Client: What surface does this nanobody cover on its target, a spermidine synthase from Bacteroidota?

The target sequence is MKAIIYNYKIWINEIEPKKLVPILNELLHKSDYKVLNFVEHNFSPQGYTCLWLLAESHLALHTFPEENKSYIELSSCNEINNHSFIEKINSWIKENGLESKSAKQQITKP

The starting nanobody is QVQLQESGGGLVQAGGSLRLSCAASGGILGLNAMAWFRQAPGKAREFAAGINGIAGTTDYEDSVKGRFTISRDNAKNTMYLQMNSLKPEDTAVYYCAAREIGSEGRQRGADGYDYWGKGTQVTVSS

Folding the sequences together gives this model.
């Protein structure tokens, strides 16, 4: 097995955790990721962070209500599942008009 | 906003089985924890079983481990408690409880849950 990490990063114009978490979780499952654990934290006065622990992977969500945007990062060893997630999340973002003008999509190979 | 409704309680002989259901109106997808608590006559309400709403990992109180199984069906917005090998000591009112995504609380503590059902009676005769 070759140790390669595929990174996907994006900013979106949605900040509500109760909307974002279920959607991201659904997209993970539809992309054949196995969710092993989930942790979350609320910051004072605002902001939410959560992390999905996946098999050899993780997904992070950070909300920034003060700027009306959130950061999503997928770090994955599985190229096929990574591509599937990227395709699905980009479709969801476009269908809901959530594109952030400051967003950068970056897929990094070692 | 979320209302929880238990069903499936009743009278059963020792060694028998029951399956409890907890329907979550308003949806299950916004919940990061769900649990069953039980309260025997004259006792405090205690944790029996819990499930993480996102990861699906489960937790059981020692006295029910191996006999009870908690599960969920997201499409039906319902949580279940399969209770096998029931004992008279399992006689209690069983409560469904839930916590929203973004809310904080201890997994086994009753004070860690935002929503509660009205309870369903389980009676195990010897």
């Amino acid at each position: 097995m070759k140790a390669i990490i595929y990174n996907y990063k994006i900013w979106i114009n949605e900040i509500e955790p109760k909307k974002l978490v279920p959607i991201l979780n659904e997209l993970l499952h539809k992309s054949d990721y196995k969710v092993l654990n989930f942790v979350e934290h609320n910051f004072s006065p605002q902001g939410y962070t959560c992390l999905w622990l996946l098999a050899e992977s993780h997904l992070a969500l950070h909300t920034f209500p003060e700027e009306n945007k959130s950061y999503i990062e997928l770090s994955s060893c599985n190229e096929i599942n990574n591509h599937s997630f990227i395709e699905k999340i980009n479709s969801w973002i476009k269908e809901n008009g959530l594109e952030s003008k400051s967003a950068k999509q970056q897929i990094t190979k070692p | 906003q979320v209302q929880l409704q238990e069903s499936g309680g009743g009278l059963v002989q020792a060694g028998g089985s029951l399956r409890l259901s907890c329907a979550a109106s308003g949806g299950i997808l916004g919940l990061n924890a769900m649990a069953w608590f039980r309260q025997a006559p004259g006792k405090a309400r205690e944790f029996a079983a819990g499930i993480n709403g996102i990861a699906g990992t489960t937790d059981y109180e020692d006295s029910v481990k191996g006999r009870f199984t908690i599960s969920r069906d997201n499409a039906k917005n319902t949580m279940y408690l399969q209770m096998n090998s029931l004992k008279p000591e399992d006689t209690a009112v069983y409560y469904c409880a839930a916590r929203e995504i973004g809310s904080e609380g201890r997994q086994r503590g009753a004070d860690g849950y935002d929503y509660w059902g009205k309870g369903t009676q389980v009676t195990v005769s010897s």

Consultant: It covers a helix bearing the target's Pro17, Lys18, Val21, Pro22 and Asn25, and neighbouring strands bearing Asn37, Phe38, Glu40, Asn42 and Trp52. Nanobody numbering is sequential, with no antibody scheme. The structures and every shift in binding are computed, and none is confirmed by measurement.

Client: The first mutant has I54F and A55Y in CDR2. Ile54 lies against the target's Val21, Asn25, Phe38 and Trp52, and Ala55 against its Asn37. Does predicted binding match, exceed or fall short of the parent's?

Consultant: It falls short, and no reliable binding arrangement emerges. Two aromatic rings may overcrowd this patch, though neither can be blamed alone.

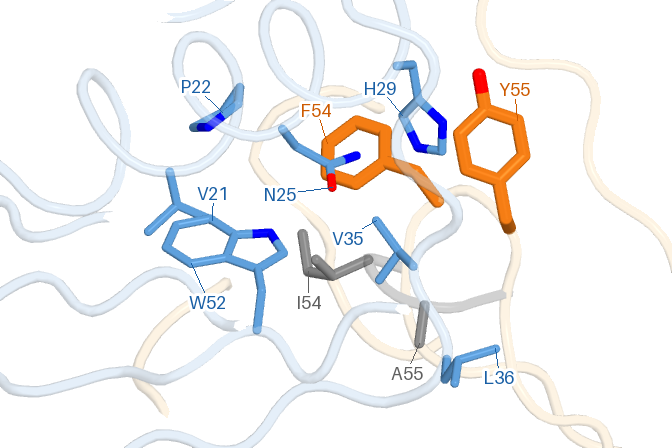
I54F and A55Y overlaid on the parent's pose near target Val21, Asn25 and Trp52, with old side chains gray, new ones orange and target residues blue. Only one of the repeated predictions is pictured each time, with dashes for its possible hydrogen bonds; the description keeps to bonds found in a majority of the models.

Client: Next come L29I in CDR1 and G102I in CDR3. Leu29 grazes the target's Pro22, while the Gly102 backbone hydrogen-bonds to its Glu40 and Asn42. Which way does predicted affinity move?

Consultant: Sharply downward, with no dependable placement. Glycine can approach closely and adopt backbone angles that isoleucine resists, so I suspect G102I, but this pair cannot establish that.

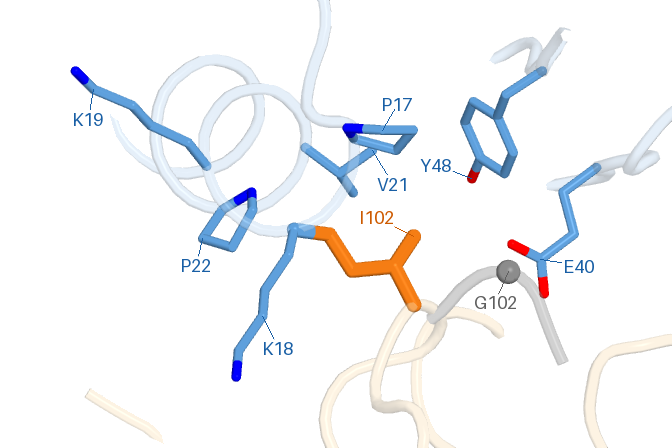
G102I near target Pro17, Lys18, Val21 and Glu40.

Client: Asn32 in CDR1 hydrogen-bonds to the target's Glu40. How would you rate N32L: helps, hurts or neutral?

Consultant: It helps in the prediction, and this mutant becomes the parent. Leu32 makes no lasting contact, but the binder's Leu31 reaches target Pro22, and its Asn52 and Ala55 engage target Phe38, through a backbone hydrogen bond and packing respectively. Ile54 loses target Val21 and Trp52, and Ile101 loses target Pro17. The loops seem to resettle, and the original hydrogen bond may have barely repaid the cost of shedding water.

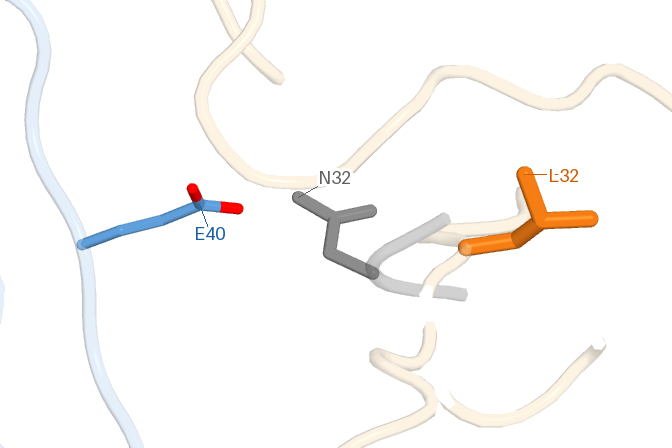
N32L beside target Glu40.

Client: The binder's Ile54 now rests on the target's Asn25 and Phe38. Is predicted binding better after I54V, or not?

Consultant: Not. It's far worse, and the model cannot place the binder with confidence. Valine is only one carbon shorter, which suggests that this spot needs isoleucine's reach and shape as well as its hydrophobicity.

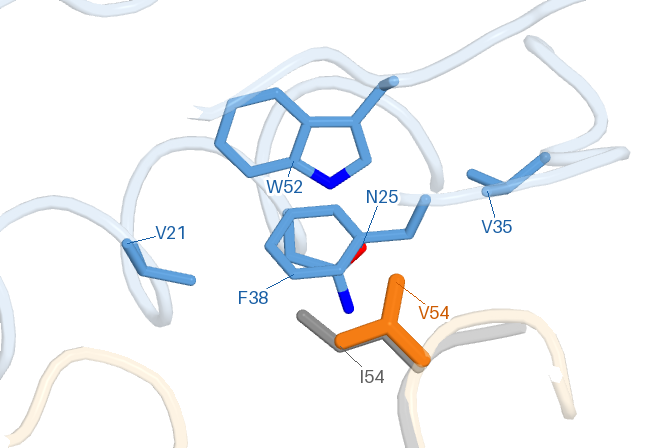
I54V near target Asn25, Phe38 and Trp52.

Client: In CDR3, Gly102 hydrogen-bonds through its backbone to the target's Glu40, while Gln107 leans on that glutamate and bonds to its backbone. Would G102V with Q107K make a stronger or weaker candidate?

Consultant: Much weaker, the prediction suggests, with no settled pose. Lysine might seem suited to a glutamate, but both changes could disturb the existing hydrogen bonds, and their effects cannot be separated.

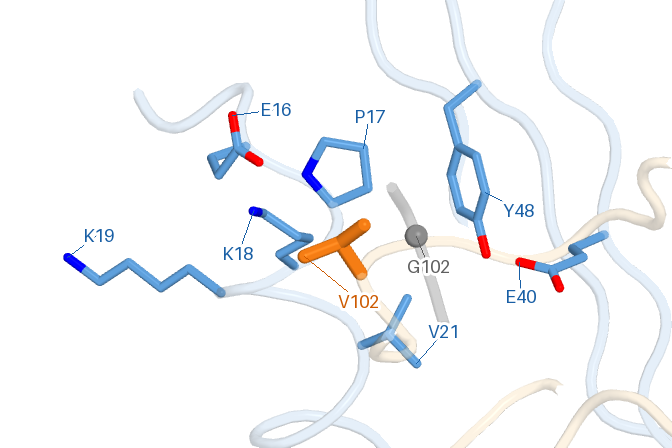
G102V overlaid on the parent's pose near target Pro17, Lys18 and Glu40.

Client: Consider I54G with I101V. Both isoleucines touch the target's Phe38, and Ile54 also meets its Asn25. How does this mutant compare with the parent?

Consultant: Its predicted binding falls short, and it docks differently. Gly54 only brushes the target's Pro17, Lys18, Val21, Glu40 and Tyr48, while Val101 lies against its Pro22 and Asn25. Trimming both side chains probably removes the packing that holds the parent in place.

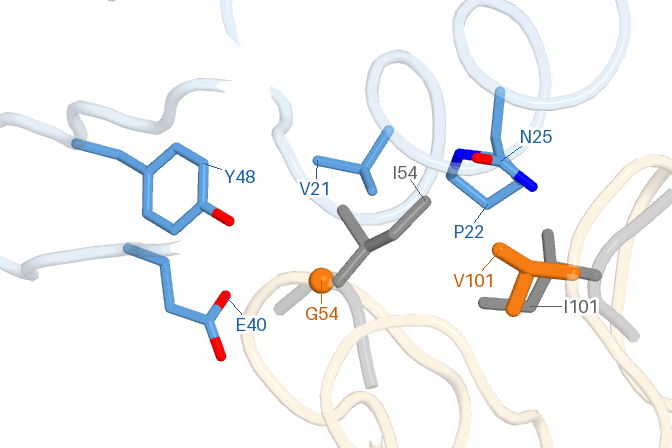
I54G and I101V near target Val21, Pro22 and Asn25, with the old binder overlaid on the new pose.

Client: I54N puts an amide in place of the isoleucine against the target's Asn25 and Phe38. Where does affinity go?

Consultant: Steeply downward in the prediction, leaving no trustworthy arrangement. Asparagine could in principle pair with target Asn25, but it is probably a poor substitute for hydrocarbon beside the Phe38 ring.

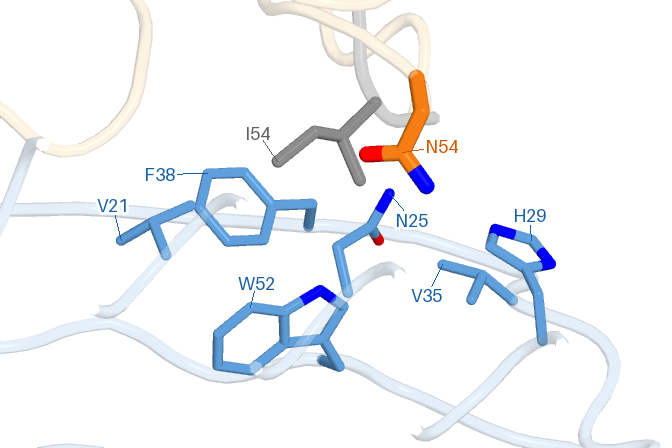
I54N overlaid on the parent's pose near target Asn25, Phe38 and Trp52.

Client: Now rate G102I alone, at the glycine whose backbone bonds to the target's Glu40.

Consultant: It hurts predicted binding badly. The binder shifts to another pose, where Ile102 merely skims the target's Lys18 and Pro22 and the bond to Glu40 is gone. This change is damaging by itself, probably because the loop cannot fit a side chain there and keep its backbone in position.

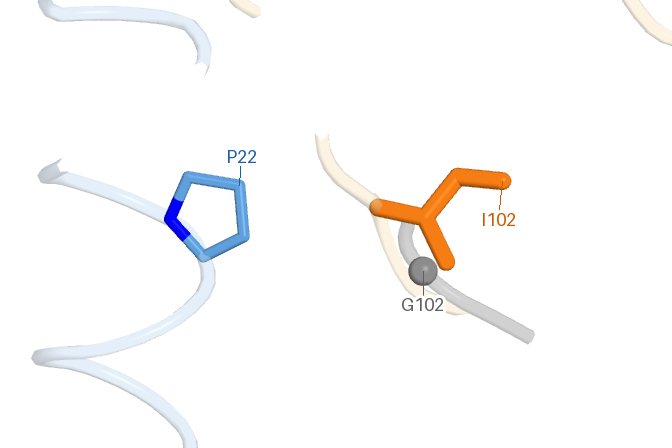
G102I near target Pro22, with the old binder overlaid on the new pose.

Client: I28T and L32N replace two CDR1 residues that have no persistent target contact. Is predicted binding better afterwards?

Consultant: No, it's worse. Thr28 stays out of contact, Asn32 regains its bond to target Glu40, and Ile101 returns to the target helix. However, Leu31 loses target Pro22, and the binder's Asn52 and Thr57 lose hydrogen bonds to target Phe38 and Asn37. This largely reverses the N32L rearrangement, so I suspect position 32, although Thr28 could contribute.

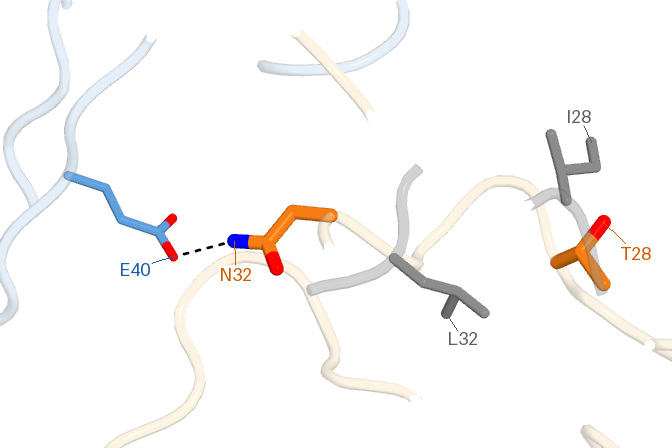
L32N and I28T, with target Glu40.

Client: In CDR2, Gly53 makes no regular contact, and Ala55 sits against the target's Asn37 and Phe38. Would G53L with A55S be a stronger or weaker candidate?

Consultant: Stronger, by the prediction, and both changes pass into the new parent. Leu53 has no stable target contact, and Ser55 keeps only Asn37. Elsewhere, Leu32 settles onto target Phe38 and Glu40, and Ile101 regains target Pro17, while the contact from Leu31 and those hydrogen bonds from Asn52 and Thr57 disappear. The benefit looks indirect, perhaps through loop shape, and this pair alone cannot say which change supplies it.

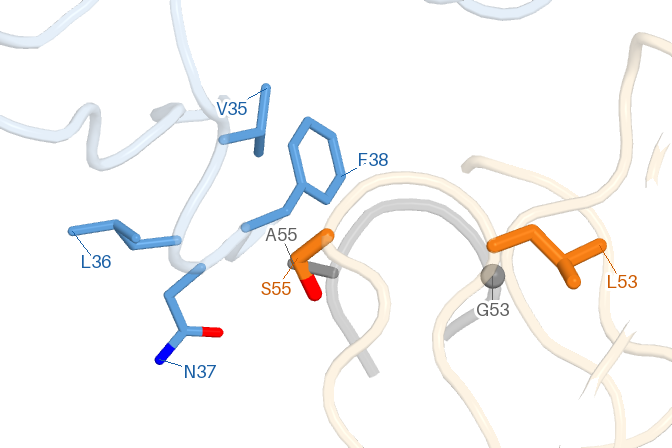
A55S and G53L near target Asn37 and Phe38.

Client: The binder's Asn52 in CDR2 lightly touches the target's Phe38, and Ser103 in CDR3 brushes its Glu40 and Asn42. Does N52L with S103G match, exceed or fall short of the parent?

Consultant: It falls short in predicted binding. Leu52 only grazes target Asn37 and Phe38, and Gly103 gains a backbone hydrogen bond to target Asn42. The contacts don't explain the loss, though a second consecutive glycine might loosen CDR3.

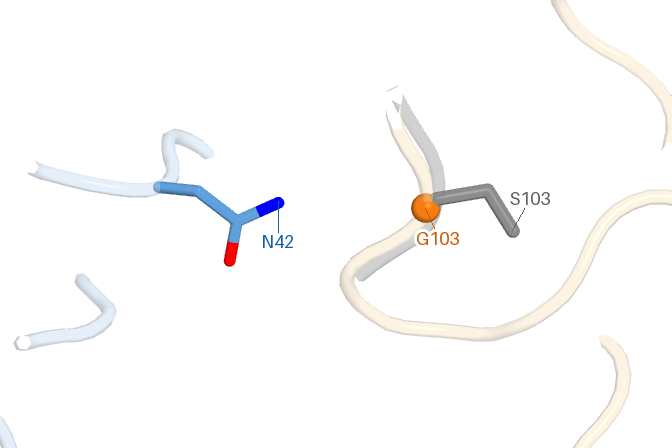
S103G beside target Asn42.

Client: N52Y changes that same asparagine near the target's Phe38, and E104S changes a CDR3 glutamate just within reach of its Asn42. Which way does predicted affinity move?

Consultant: Far downward. Neither new residue holds a target contact. Losing such light contacts hardly explains so large a drop, so one or both original residues may support the loops.

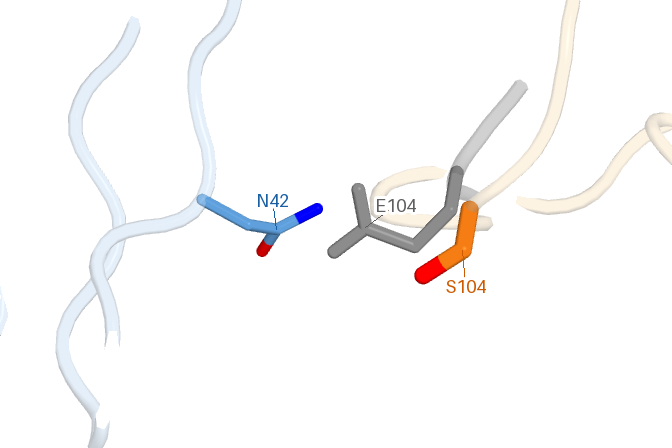
E104S near target Asn42.

Client: In CDR3, Ile101 now nestles among the target's Pro17, Val21, Pro22 and Tyr48, and the Gly102 backbone bonds to its Glu40 and Asn42. How do you rate I101D with G102H?

Consultant: It is predicted to hurt severely, and no convincing pose remains. Aspartate brings a charge into a largely nonpolar patch, and histidine adds bulk where there seems to be no room. Either could be enough.

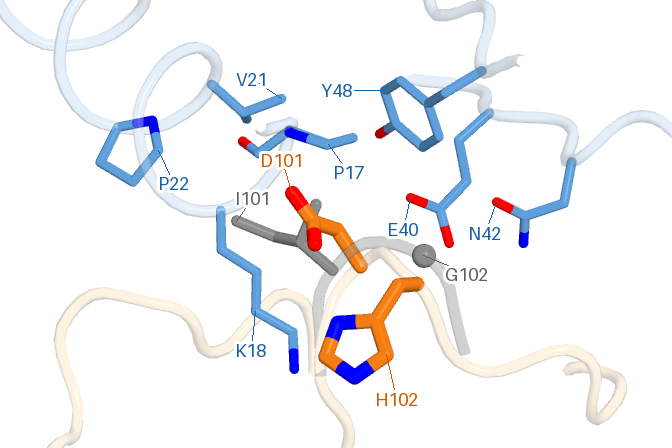
I101D and G102H overlaid on the parent's pose near target Pro17, Val21, Glu40 and Tyr48.

Client: The binder's Ser103 makes only glancing contact with the target's Glu40 and Asn42. Is binding better after S103L?

Consultant: No, it's predicted to be worse. Leu103 has the same faint contacts, so they offer no explanation. Leucine may simply find nothing nonpolar to bury itself against at this polar edge.

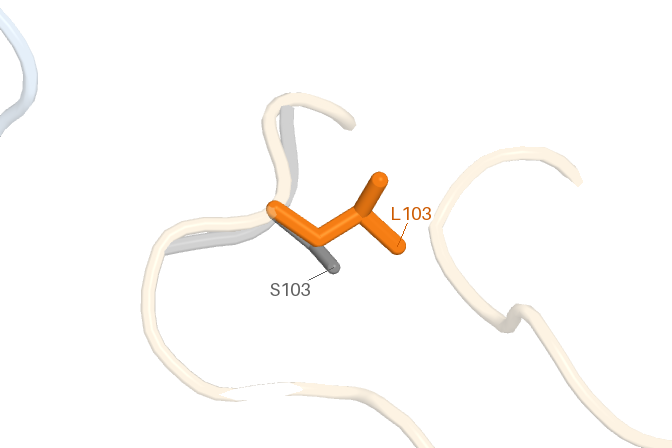
S103L, with no target residue close enough to be drawn.

Client: S55A restores alanine where the binder's serine rests against the target's Asn37. Is that a stronger or weaker candidate?

Consultant: Neither; it seems equivalent in the prediction, and the parent keeps serine. Ala55 makes the same contact, so the hydroxyl appears dispensable. That points to G53L as the source of the earlier gain.

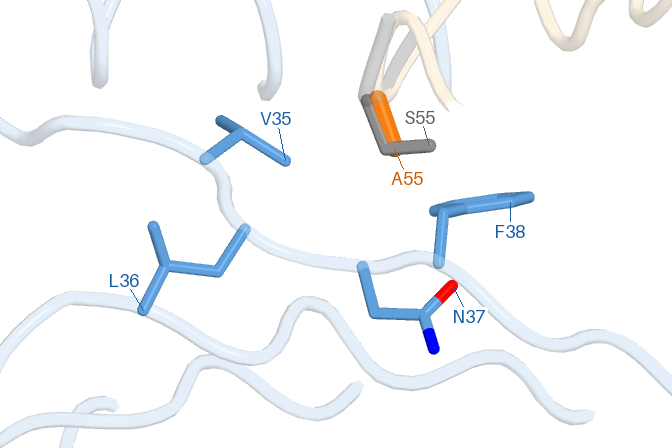
S55A beside target Asn37 and Phe38.

Client: Now I28T joins S55A. Ile28 in CDR1 holds no target contact, and Ser55 meets the target's Asn37. How does this mutant compare with the parent?

Consultant: It roughly retains the predicted binding, and the parent stands. Thr28 stays off the target, and Ala55 still meets Asn37. Position 28 seems to tolerate threonine, which strengthens the case that L32N caused the loss in their earlier pairing.

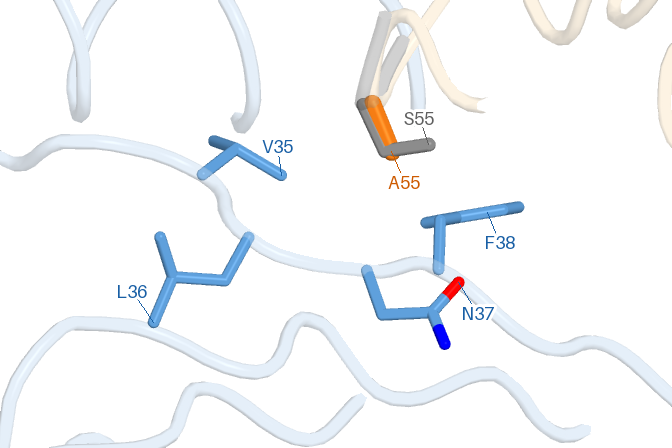
S55A beside target Val35, Leu36, Asn37 and Phe38.

Client: Arg99 in CDR3 makes marginal contact with the target's Glu40. Where does predicted affinity go with R99G?

Consultant: Downward. Gly99 loses that contact, although the binder's Ser103 and Glu104 gain backbone hydrogen bonds to target Glu40, and Glu104 also bonds to the backbone of target Asn42. Arginine may brace the loop or offer a useful positive charge near the glutamate, and the new bonds apparently don't compensate.

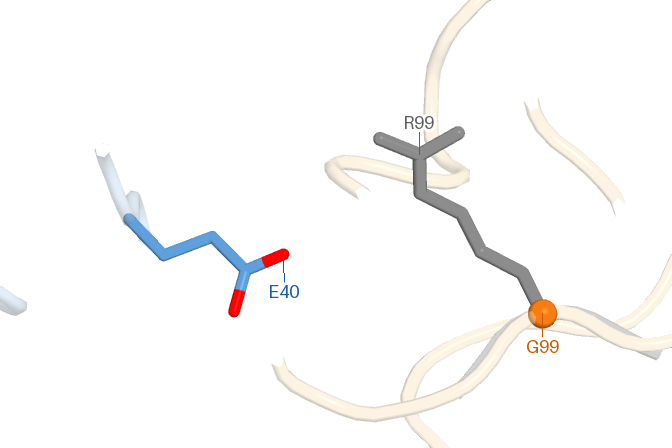
R99G near target Glu40.

Client: Leu32 in CDR1 lies across the target's Phe38 and Glu40. Does L32Y help, hurt or make no difference?

Consultant: It hurts, according to the prediction. Tyr32 touches the same residues, so the contacts alone don't say why. With asparagine also behind leucine, I infer a preference for a moderately sized, nonpolar side chain.

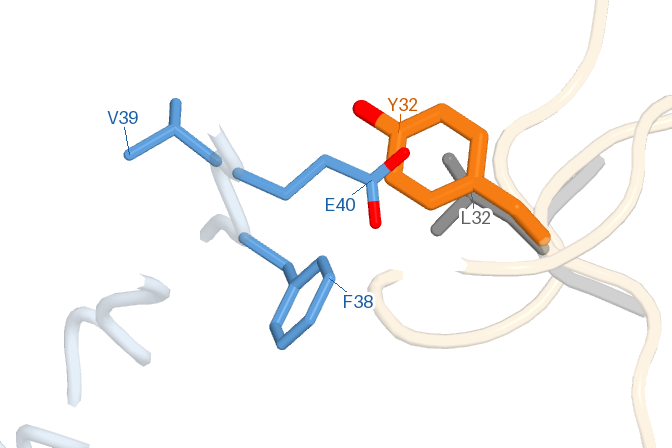
L32Y against target Phe38 and Glu40.

Client: The binder's Ile54 still sits on the target's Asn25 and Phe38. Is predicted binding better after I54T?

Consultant: No, it's much worse. Thr54 keeps both contacts and adds target Trp52, while Ile101 picks up target Lys18. Touching more residues need not mean fitting better: threonine branches like isoleucine, but it is shorter and probably places a hydroxyl in unfavorable surroundings.

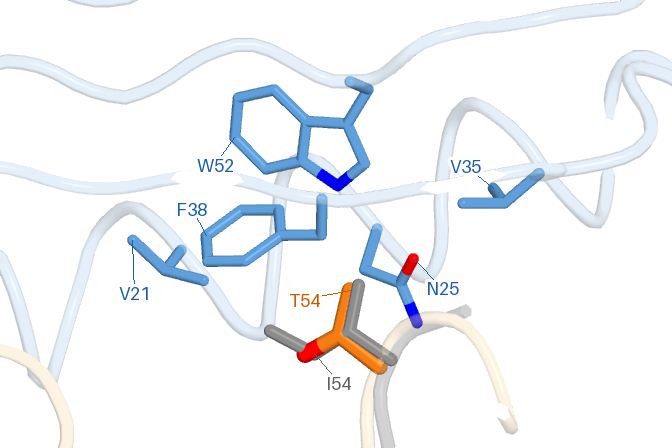
I54T near target Asn25, Phe38 and Trp52.

Client: Which design comes out best overall?

Consultant: The one carrying N32L, G53L and A55S. It is predicted to bind far better than the starting nanobody, with moderate confidence in the modelled interface.

Its sequence is QVQLQESGGGLVQAGGSLRLSCAASGGILGLLAMAWFRQAPGKAREFAAGINLISGTTDYEDSVKGRFTISRDNAKNTMYLQMNSLKPEDTAVYYCAAREIGSEGRQRGADGYDYWGKGTQVTVSS

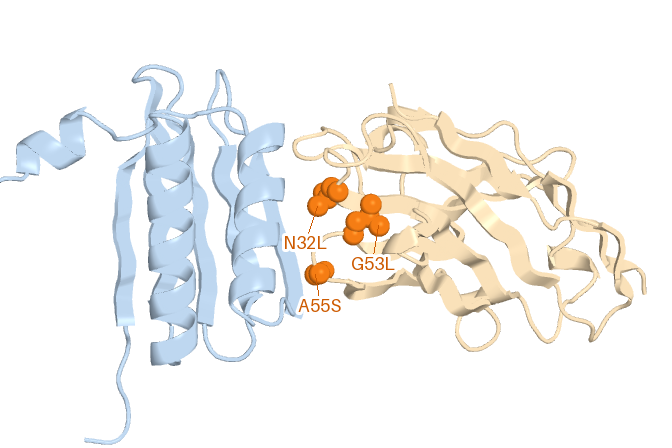
The whole final complex, with the target pale blue, the binder pale orange and the side chains that differ from the start as orange spheres.

Client: So what does this target want from a binder?

Consultant: The predictions favor aliphatic side chains around the target's Phe38 and helix: the binder's Leu32 against Phe38 and Glu40, Ile54 against Asn25 and Phe38, and Ile101 among Pro17, Val21, Pro22 and Tyr48, though Ile101 is never changed alone. They favor glycine at 102, whose backbone bonds to target Glu40 and Asn42. The binder's Glu100 forms a salt bridge with target Lys18, but its importance is untested. Leucine at 53 seems to help indirectly, and either serine or alanine suits 55.

They disfavor shorter or polar replacements for Ile54, a side chain at 102, asparagine or tyrosine at 32, glycine at 99 and leucine at 103. Paired changes also suggest caution at the binder's Asn52 and with aromatics at 54 and 55. Above all, avoid trading a close nonpolar fit for an extra hydrogen bond.